Side-chain swaps in a nanobody against an archaeal TGS domain

The starting design is a nanobody (VHH) that finds no confident pose on its target, a TGS domain-containing protein from a Thermoplasmatales archaeon. All structures and effects here come from comparing computed interfaces, and none is measured.

Target, possibly one domain of the protein: MKIQVKTLPENTIKEYSIQKSSTIEKLFKQMKLKPDAVIALRNNQPIPLTETLQENEEITIIKIASGG

Starting design: QVQLVESGGGLVQAGDSLRLSCAASGRTDGSHFMGWFRQALGKEREFVAVINWSSGATYYTDSVKGRFTISRDNAKNTVYLQMNSLKPEDTAVYYCARIVYYYDPYTGSATYITYWGQGTQVTVSS

The two are predicted to dock like this:
Amino acid sequence: MKIQVKTLPENTIKEYSIQKSSTIEKLFKQMKLKPDAVIALRNNQPIPLTETLQENEEITIIKIASGG
Amino acid sequence: QVQLVESGGGLVQAGDSLRLSCAASGRTDGSHFMGWFRQALGKEREFVAVINWSSGATYYTDSVKGRFTISRDNAKNTVYLQMNSLKPEDTAVYYCARIVYYYDPYTGSATYITYWGQGTQVTVSS
């Protein structure tokens, strides 16, 4: 299945191919993202990492720099 | 049983400033973010600003960048939103959010749980 991922602050949209019934957590692992350094939004709302991704949806990932 | 309490909203003129406060109760011993979302009449709730509670790192939506500042007071478990140069398009109900990241090392799984405040009205007249 395919999804659209908008990444901030870069403001870029990329398509990712993932297994059907994948969660946001699986997407983060494929993208090598640390969950405590990013926020995932669907329709501008924070969503649980256990939420299942849907075909051709757009999710937004806000990358928040870890100050250390 | 209060978890998040917003204050500081009101009616102001374009160009004015307001400061919103959100006091959080309960435990904060996990990784978490605090932030502000807003919902204008007839629109969906939208992201405004967020702060990583541990690091202090911030991120702002483009329409408020340079005008709004999010900050925190760790001792009071309180997040603030300083809103300068307000515009009529900033008119909305502003919601405080606490986004808690839980990681279970036993299962290797993680999730966010989001707690919402009740909202405070900000109205900016032209």

Numbering is sequential along each chain, not by an antibody scheme. Each variant is made from, and compared with, the incumbent, the best design so far.

Variant 1. S109N and Y112V alter CDR3, where neither old residue has reliable contacts. The complex is predicted to hold about as tightly as the start, which remains the incumbent. Val112 rests on target Leu49, while Asn109 finds no steady partner. That nonpolar contact seems insufficient to improve the fit.

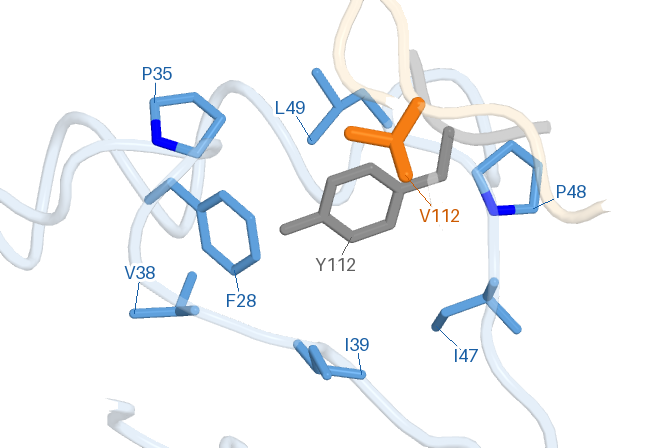
Y112V near target Val38, Ile47 and Leu49, with the old side chain gray, the new one orange and target residues blue. In every panel, a dashed line is a polar contact in that particular model; a bond that most other predictions lack is treated as absent in the text.

Variant 2. V50M in CDR2 accompanies Y112S in CDR3, again with no settled contacts to begin with. The predicted call: far better. Met50 lies against target Ile39 and Ile64, and Ser112 touches target Leu49 and hydrogen-bonds to its backbone. Flexible methionine plausibly suits the greasy isoleucines, and serine can bring a hydroxyl close to the main chain, though their contributions are not separated. Both swaps enter the incumbent.

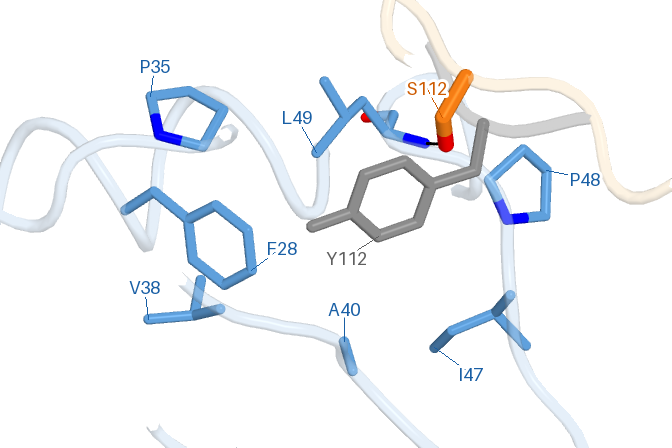
Y112S near target Ile47, Pro48 and Leu49.

Variant 3. Here S31T and Y101T are examined. Ser31 in CDR1 touches target Asp36, and Tyr101 in CDR3 covers target Pro35, Asp36 and Leu49. Predicted binding is greatly diminished, and no dependable pose remains. Threonine probably cannot span what the aromatic ring covers, although the added methyl at 31 may also matter.

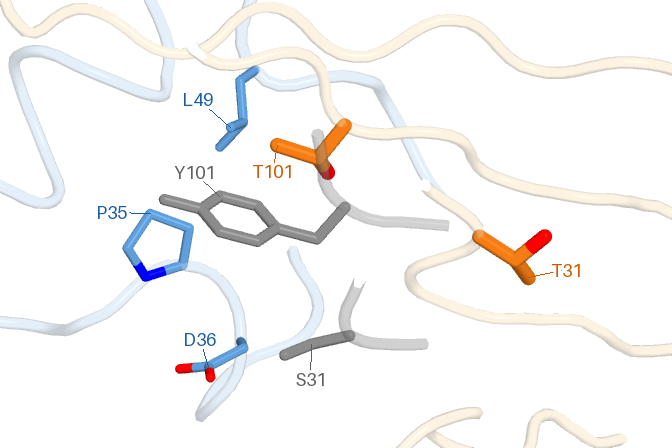
Y101T and S31T with target Pro35, Asp36 and Leu49.

Variant 4. M50V shortens the residue on target Ile39 and Ile64, and T114V removes a CDR3 hydroxyl beside target Pro46. With these in place, modelled binding falls. Both valines keep the old partners, but framework Arg45 loses its backbone hydrogen bond to target Gln45, and binder Asn52 lets go of target Ile64. The nanobody may seat differently, through either swap.

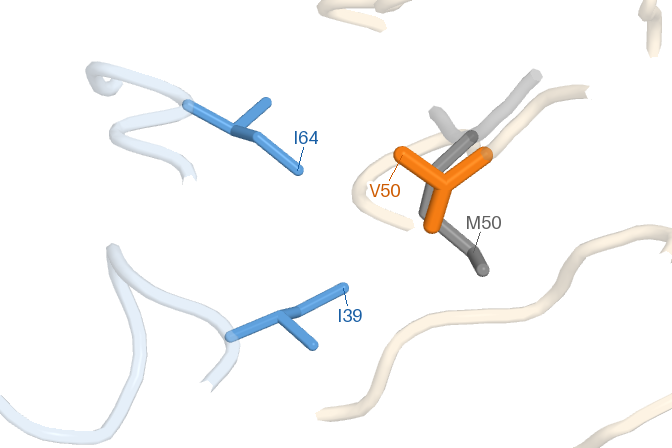
M50V with target Ile39 and Ile64.

Variant 5. Y101L replaces the ring on target Pro35, Asp36 and Leu49, while A110S changes a CDR3 residue whose backbone hydrogen-bonds to target Glu25. On evaluation, the pair hurts predicted binding badly and leaves the placement uncertain. Serine retains the same backbone groups, so any harm from it would more likely come through side-chain fit or loop shape.

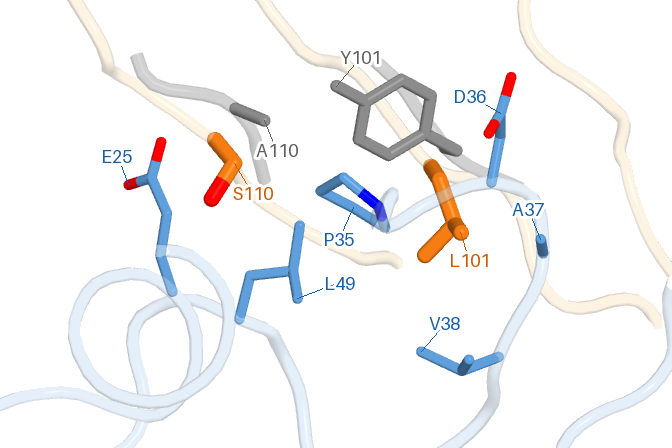
Y101L and A110S, laid onto the earlier design's pose, near target Glu25, Pro35, Asp36 and Leu49.

Variant 6. Y101L returns with N52R. Asn52 in CDR2 touches target Ile64 and hydrogen-bonds to the backbones of target Asp36 and Ile64. The complex is predicted to be about as tight as the incumbent, which stays. Leu101 keeps the tyrosine's partners. Arg52 forms a salt bridge with target Asp36, keeps the bond to its backbone and touches target Ala37 and Ile64. The binder's Arg45 backbone bond and its Tyr59 contact with target Ile64 disappear. Either leucine is tolerated and A110S caused the previous drop, or the charge pair offsets leucine's cost.

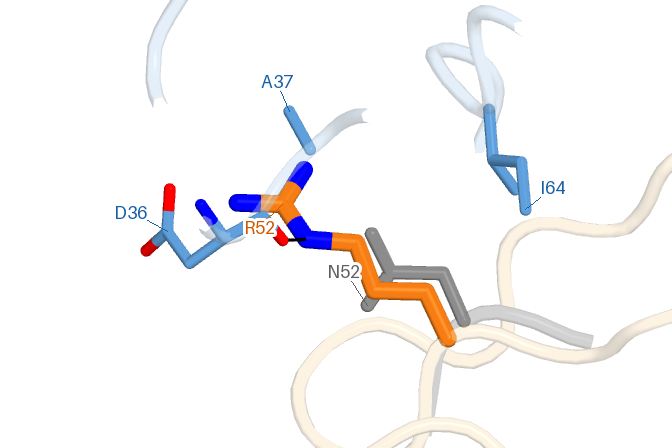
N52R with target Asp36, Ala37 and Ile64.

Variant 7. F33Y and T111I come together. Phe33 in CDR1 lies across target Asp36 through Ile39 and also meets Ile64, whereas Thr111 in CDR3 only grazes target Leu49 and Thr50. The computed call: far worse, with no settled pose. The added hydroxyl may crowd a closely fitted ring, but the bulkier Ile111 could also be responsible.

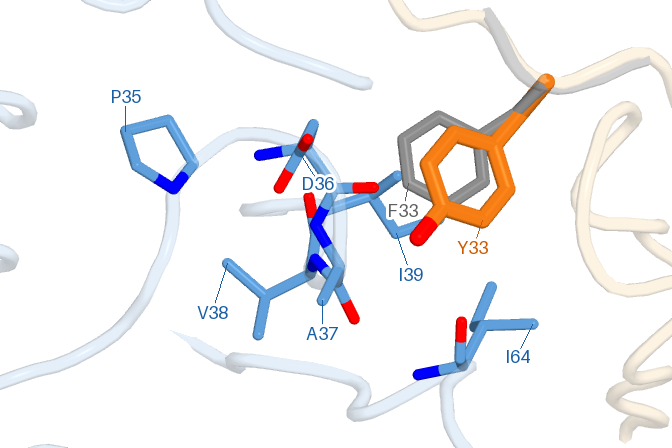
F33Y, laid onto the earlier design's pose, near target Asp36, Val38, Ile39 and Ile64.

Variant 8. Next come S112E and T114S. Ser112 bonds to the backbone of target Leu49, and Thr114 rests on target Pro46. Modelled binding is sharply reduced. Glu112 still touches that leucine but lacks the hydrogen bond, and Ser114 has no lasting contact. Glutamate is probably too long to reproduce the bond, while serine lacks the methyl that could meet the proline.

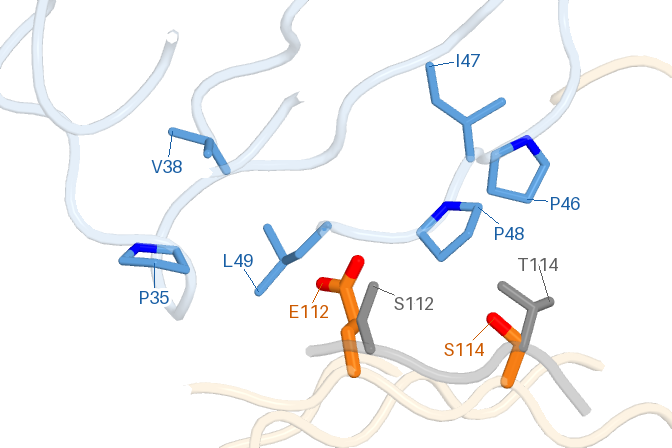
S112E and T114S near target Pro46, Pro48 and Leu49.

Variant 9. F33N alone replaces the ring spanning target Asp36 through Ile39 and Ile64. With it in place, predicted binding falls. Asn33 touches target Ile64 and hydrogen-bonds to the backbone of target Asp36. Binder Tyr101 gains a bond to the backbone of target Val38, while Asn52 loses its bond to that of target Ile64. In this setting, the new polar contacts apparently do not repay the lost packing.

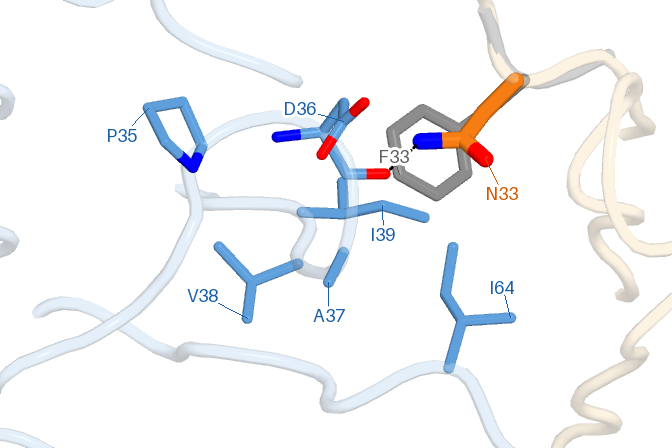
F33N near target Asp36, Val38, Ile39 and Ile64.

Variant 10. Y101V shrinks the residue covering target Pro35, Asp36 and Leu49, and S112Y restores the original tyrosine where serine bonds to that leucine's backbone. Together they severely hurt predicted binding, and the pose becomes unreliable. Valine may reach too little and tyrosine may need too much room. Either could suffice.

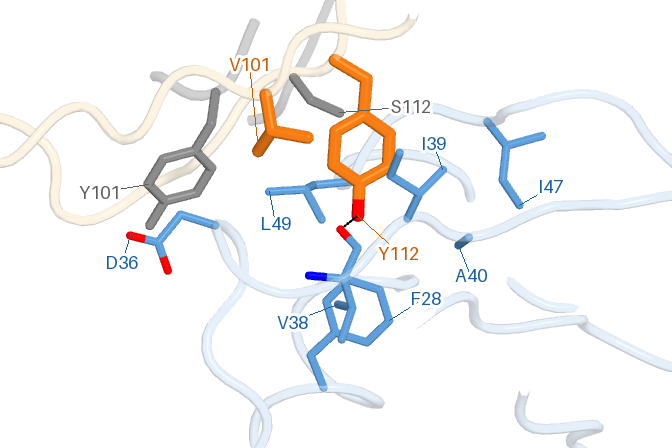
S112Y and Y101V near target Asp36, Val38, Ile47 and Leu49.

Variant 11. F33S removes the ring beside target Ile39 and Ile64, and G108V adds a side chain where CDR3 brushes target Glu25 and Lys29. The complex is predicted to be far weaker than the incumbent, with no clear docking position. Serine gives up nonpolar surface, and valine may restrict a turn that glycine allows.

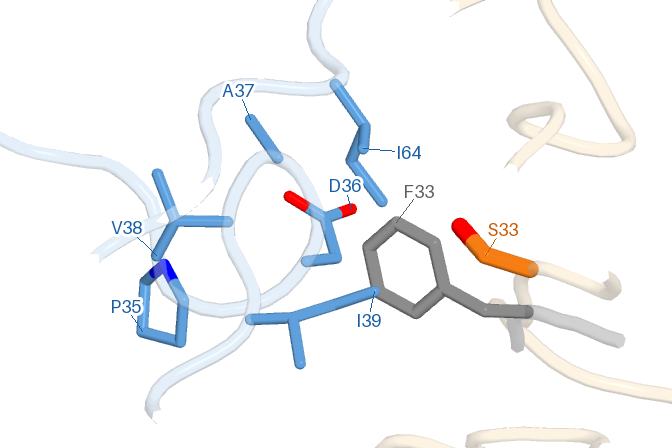
F33S near target Asp36, Val38, Ile39 and Ile64.

Variant 12. M50V, on target Ile39 and Ile64, is now paired with Y101S, on target Pro35, Asp36 and Leu49. The predicted call: far worse. Val50 keeps both partners, but Ser101 hardly reaches target Pro35. Binder Asn52 loses its bond to the backbone of target Ile64, and Tyr59 loses contact with that residue. The drop exceeds variant 4's, which suggests that position 101 needs bulk.

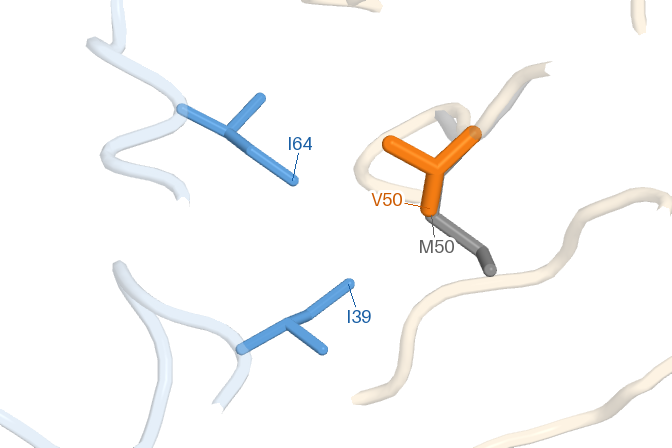
M50V beside target Ile39 and Ile64.

Variant 13. Here F33L and A110I are examined, replacing the ring on target Asp36 through Ile39 and the alanine whose backbone bonds to target Glu25. Computed binding is much diminished, and the nanobody has no assured placement. Leucine lacks the ring's flat face, and isoleucine may crowd CDR3 against the target. Both replacements of Ala110 coincide with a lost pose, though neither is isolated.

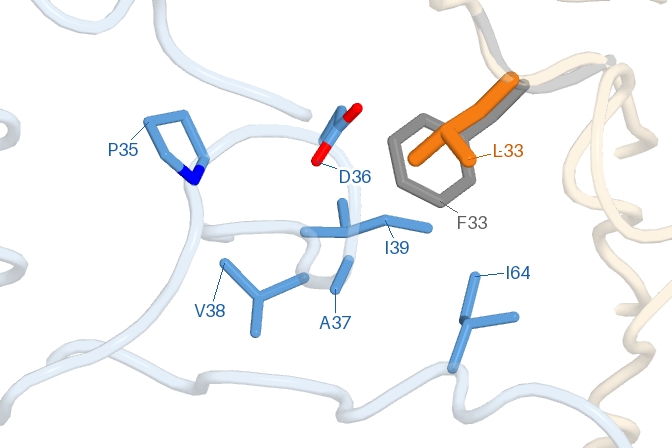
F33L near target Asp36, Val38, Ile39 and Ile64.

Variant 14. F33N again removes the ring beside target Ile39 and Ile64, now with A57G in CDR2, where alanine touches target Ile64 and Ala65. With both in place, predicted binding rises. Asn33 contacts both isoleucines, and Gly57 only skims target Ile64 and Gly67. Binder Asn52 gains contact with target Ala65, and Tyr101 bonds to the backbone of target Val38. In exchange, Asn52's bond and Tyr59's contact with target Ile64 go, as does Tyr101's contact with target Leu49. Since F33N alone is unfavorable, Gly57 makes the difference in this background, perhaps by letting CDR2 resettle. Both swaps join the incumbent.

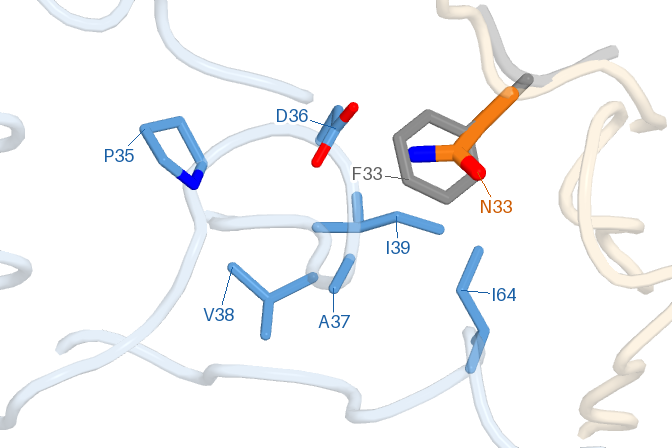
F33N with target Asp36, Ala37, Ile39 and Ile64.

Variant 15. S31L replaces a serine that now both touches and hydrogen-bonds to target Asp36. The swap helps predicted binding and is carried forward. Leu31 keeps the contact without the bond. Tyr103 in CDR3 gains packing on target Pro35 and a bond to the backbone of target Asp36, and the backbone of framework Phe47 bonds to target Asn44. Leucine may help by settling neighboring residues, at the modest price of a probably exposed hydrogen bond.

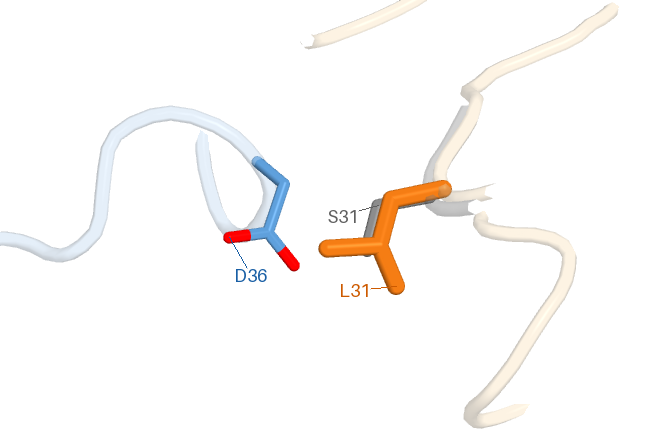
S31L with target Asp36.

Variant 16. Y59A removes a CDR2 ring that rests on target Leu8, Pro9 and Ile62. The complex is predicted to be less tight than the incumbent. Ala59 touches only target Ile64. Binder Asn52, Thr58 and Tyr101 gain contacts, but Asn33 leaves target Ile39, Phe47 leaves target Leu41, and the Arg45 backbone bond goes. The ring probably anchors this side of the interface on a nonpolar patch that alanine cannot reach.

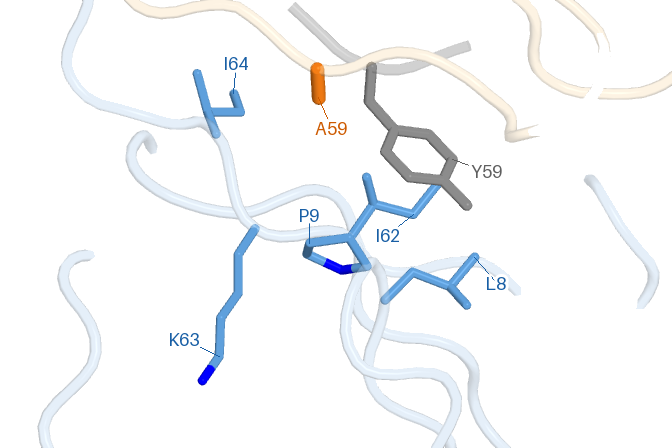
Y59A near target Leu8, Pro9, Ile62 and Ile64.

Variant 17. N33F restores phenylalanine where asparagine touches target Ile39 and bonds to the backbone of target Asp36. The modelled call: far worse. The ring recovers its former partners, and binder Ser55, Ile99 and Tyr101 add contacts. However, Phe47 loses target Leu41 and Asn44, and Asn52 loses target Ala65. With Leu31 and Gly57 present, the ring seems to impose a poorer seating, reversing the preference in variant 9.

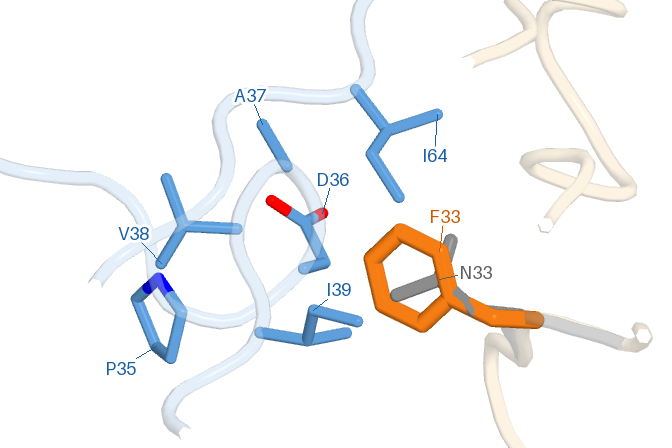
N33F near target Asp36, Val38, Ile39 and Ile64.

Variant 18. Here S55I and S112D are examined. Ser55 in CDR2 touches target Ala65, and Ser112 bonds to the backbone of target Leu49. Predicted binding is strongly diminished. Both new residues keep those contacts, and Asp112 adds target Pro48. Binder Asn33 shifts from target Ile39 to Ile64, and Phe47 loses its bond to target Asn44. These changes hardly explain so large a drop, though burying a charge beside nonpolar residues could contribute.

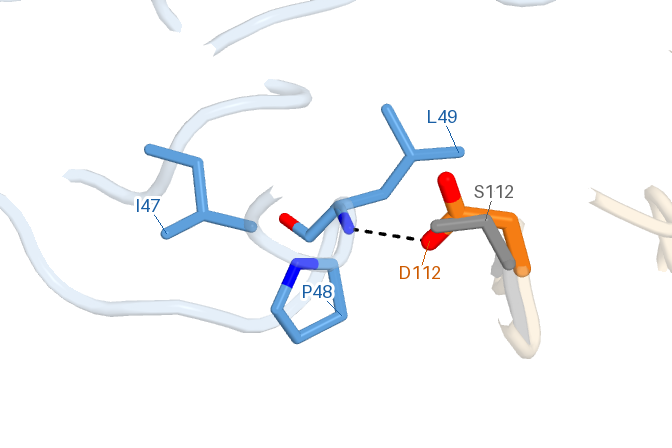
S112D with target Ile47, Pro48 and Leu49.

The best design overall is variant 15, carrying S31L, F33N, V50M, A57G and Y112S. It has a confident modelled interface and is predicted to bind far better than the start.

Final design: QVQLVESGGGLVQAGDSLRLSCAASGRTDGLHNMGWFRQALGKEREFVAMINWSSGGTYYTDSVKGRFTISRDNAKNTVYLQMNSLKPEDTAVYYCARIVYYYDPYTGSATSITYWGQGTQVTVSS

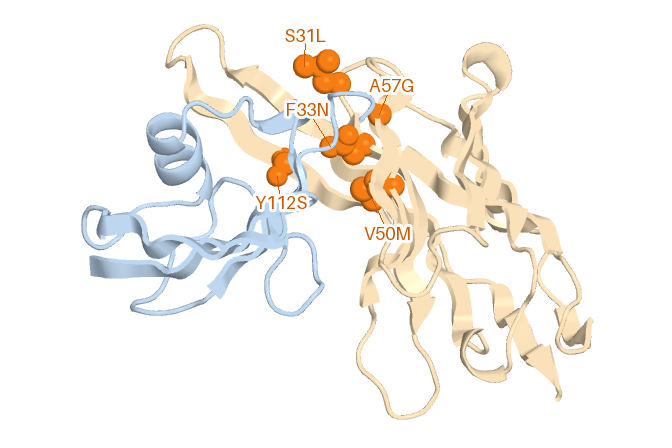
The whole final complex, with the target pale blue, the binder pale orange and side chains that differ from the start as orange spheres.

The predictions favor a binder that covers this target's nonpolar strand residues and hydrogen-bonds to the backbone nearby. Met50 covers target Ile39 and Ile64, and the Tyr59 ring covers target Leu8, Pro9 and Ile62. The framework contributes too, though it is never varied: Phe37 and Phe47 meet target Leu41, Arg45 bonds to target Gln45, and Trp116 joins Ile99 and Thr114 of CDR3 on target Pro46.

Around target Pro35 and Asp36, the favored side chains are large at binder positions 101 and 103, leucine at 31, and backbone-bonding asparagines at 33 and 52. Asn33 is preferred only in designs with Gly57, so those two belong together. At target Leu49, the predictions favor small, neutral Ser112, with Ala110 left in place to bond to target Glu25.

They disfavor trimming Tyr59 or returning Phe33 to the final design. On the weaker evidence of paired swaps, they also disfavor small residues at 101, acidic or bulky ones at 112, valine at 50 and anything larger than alanine at 110.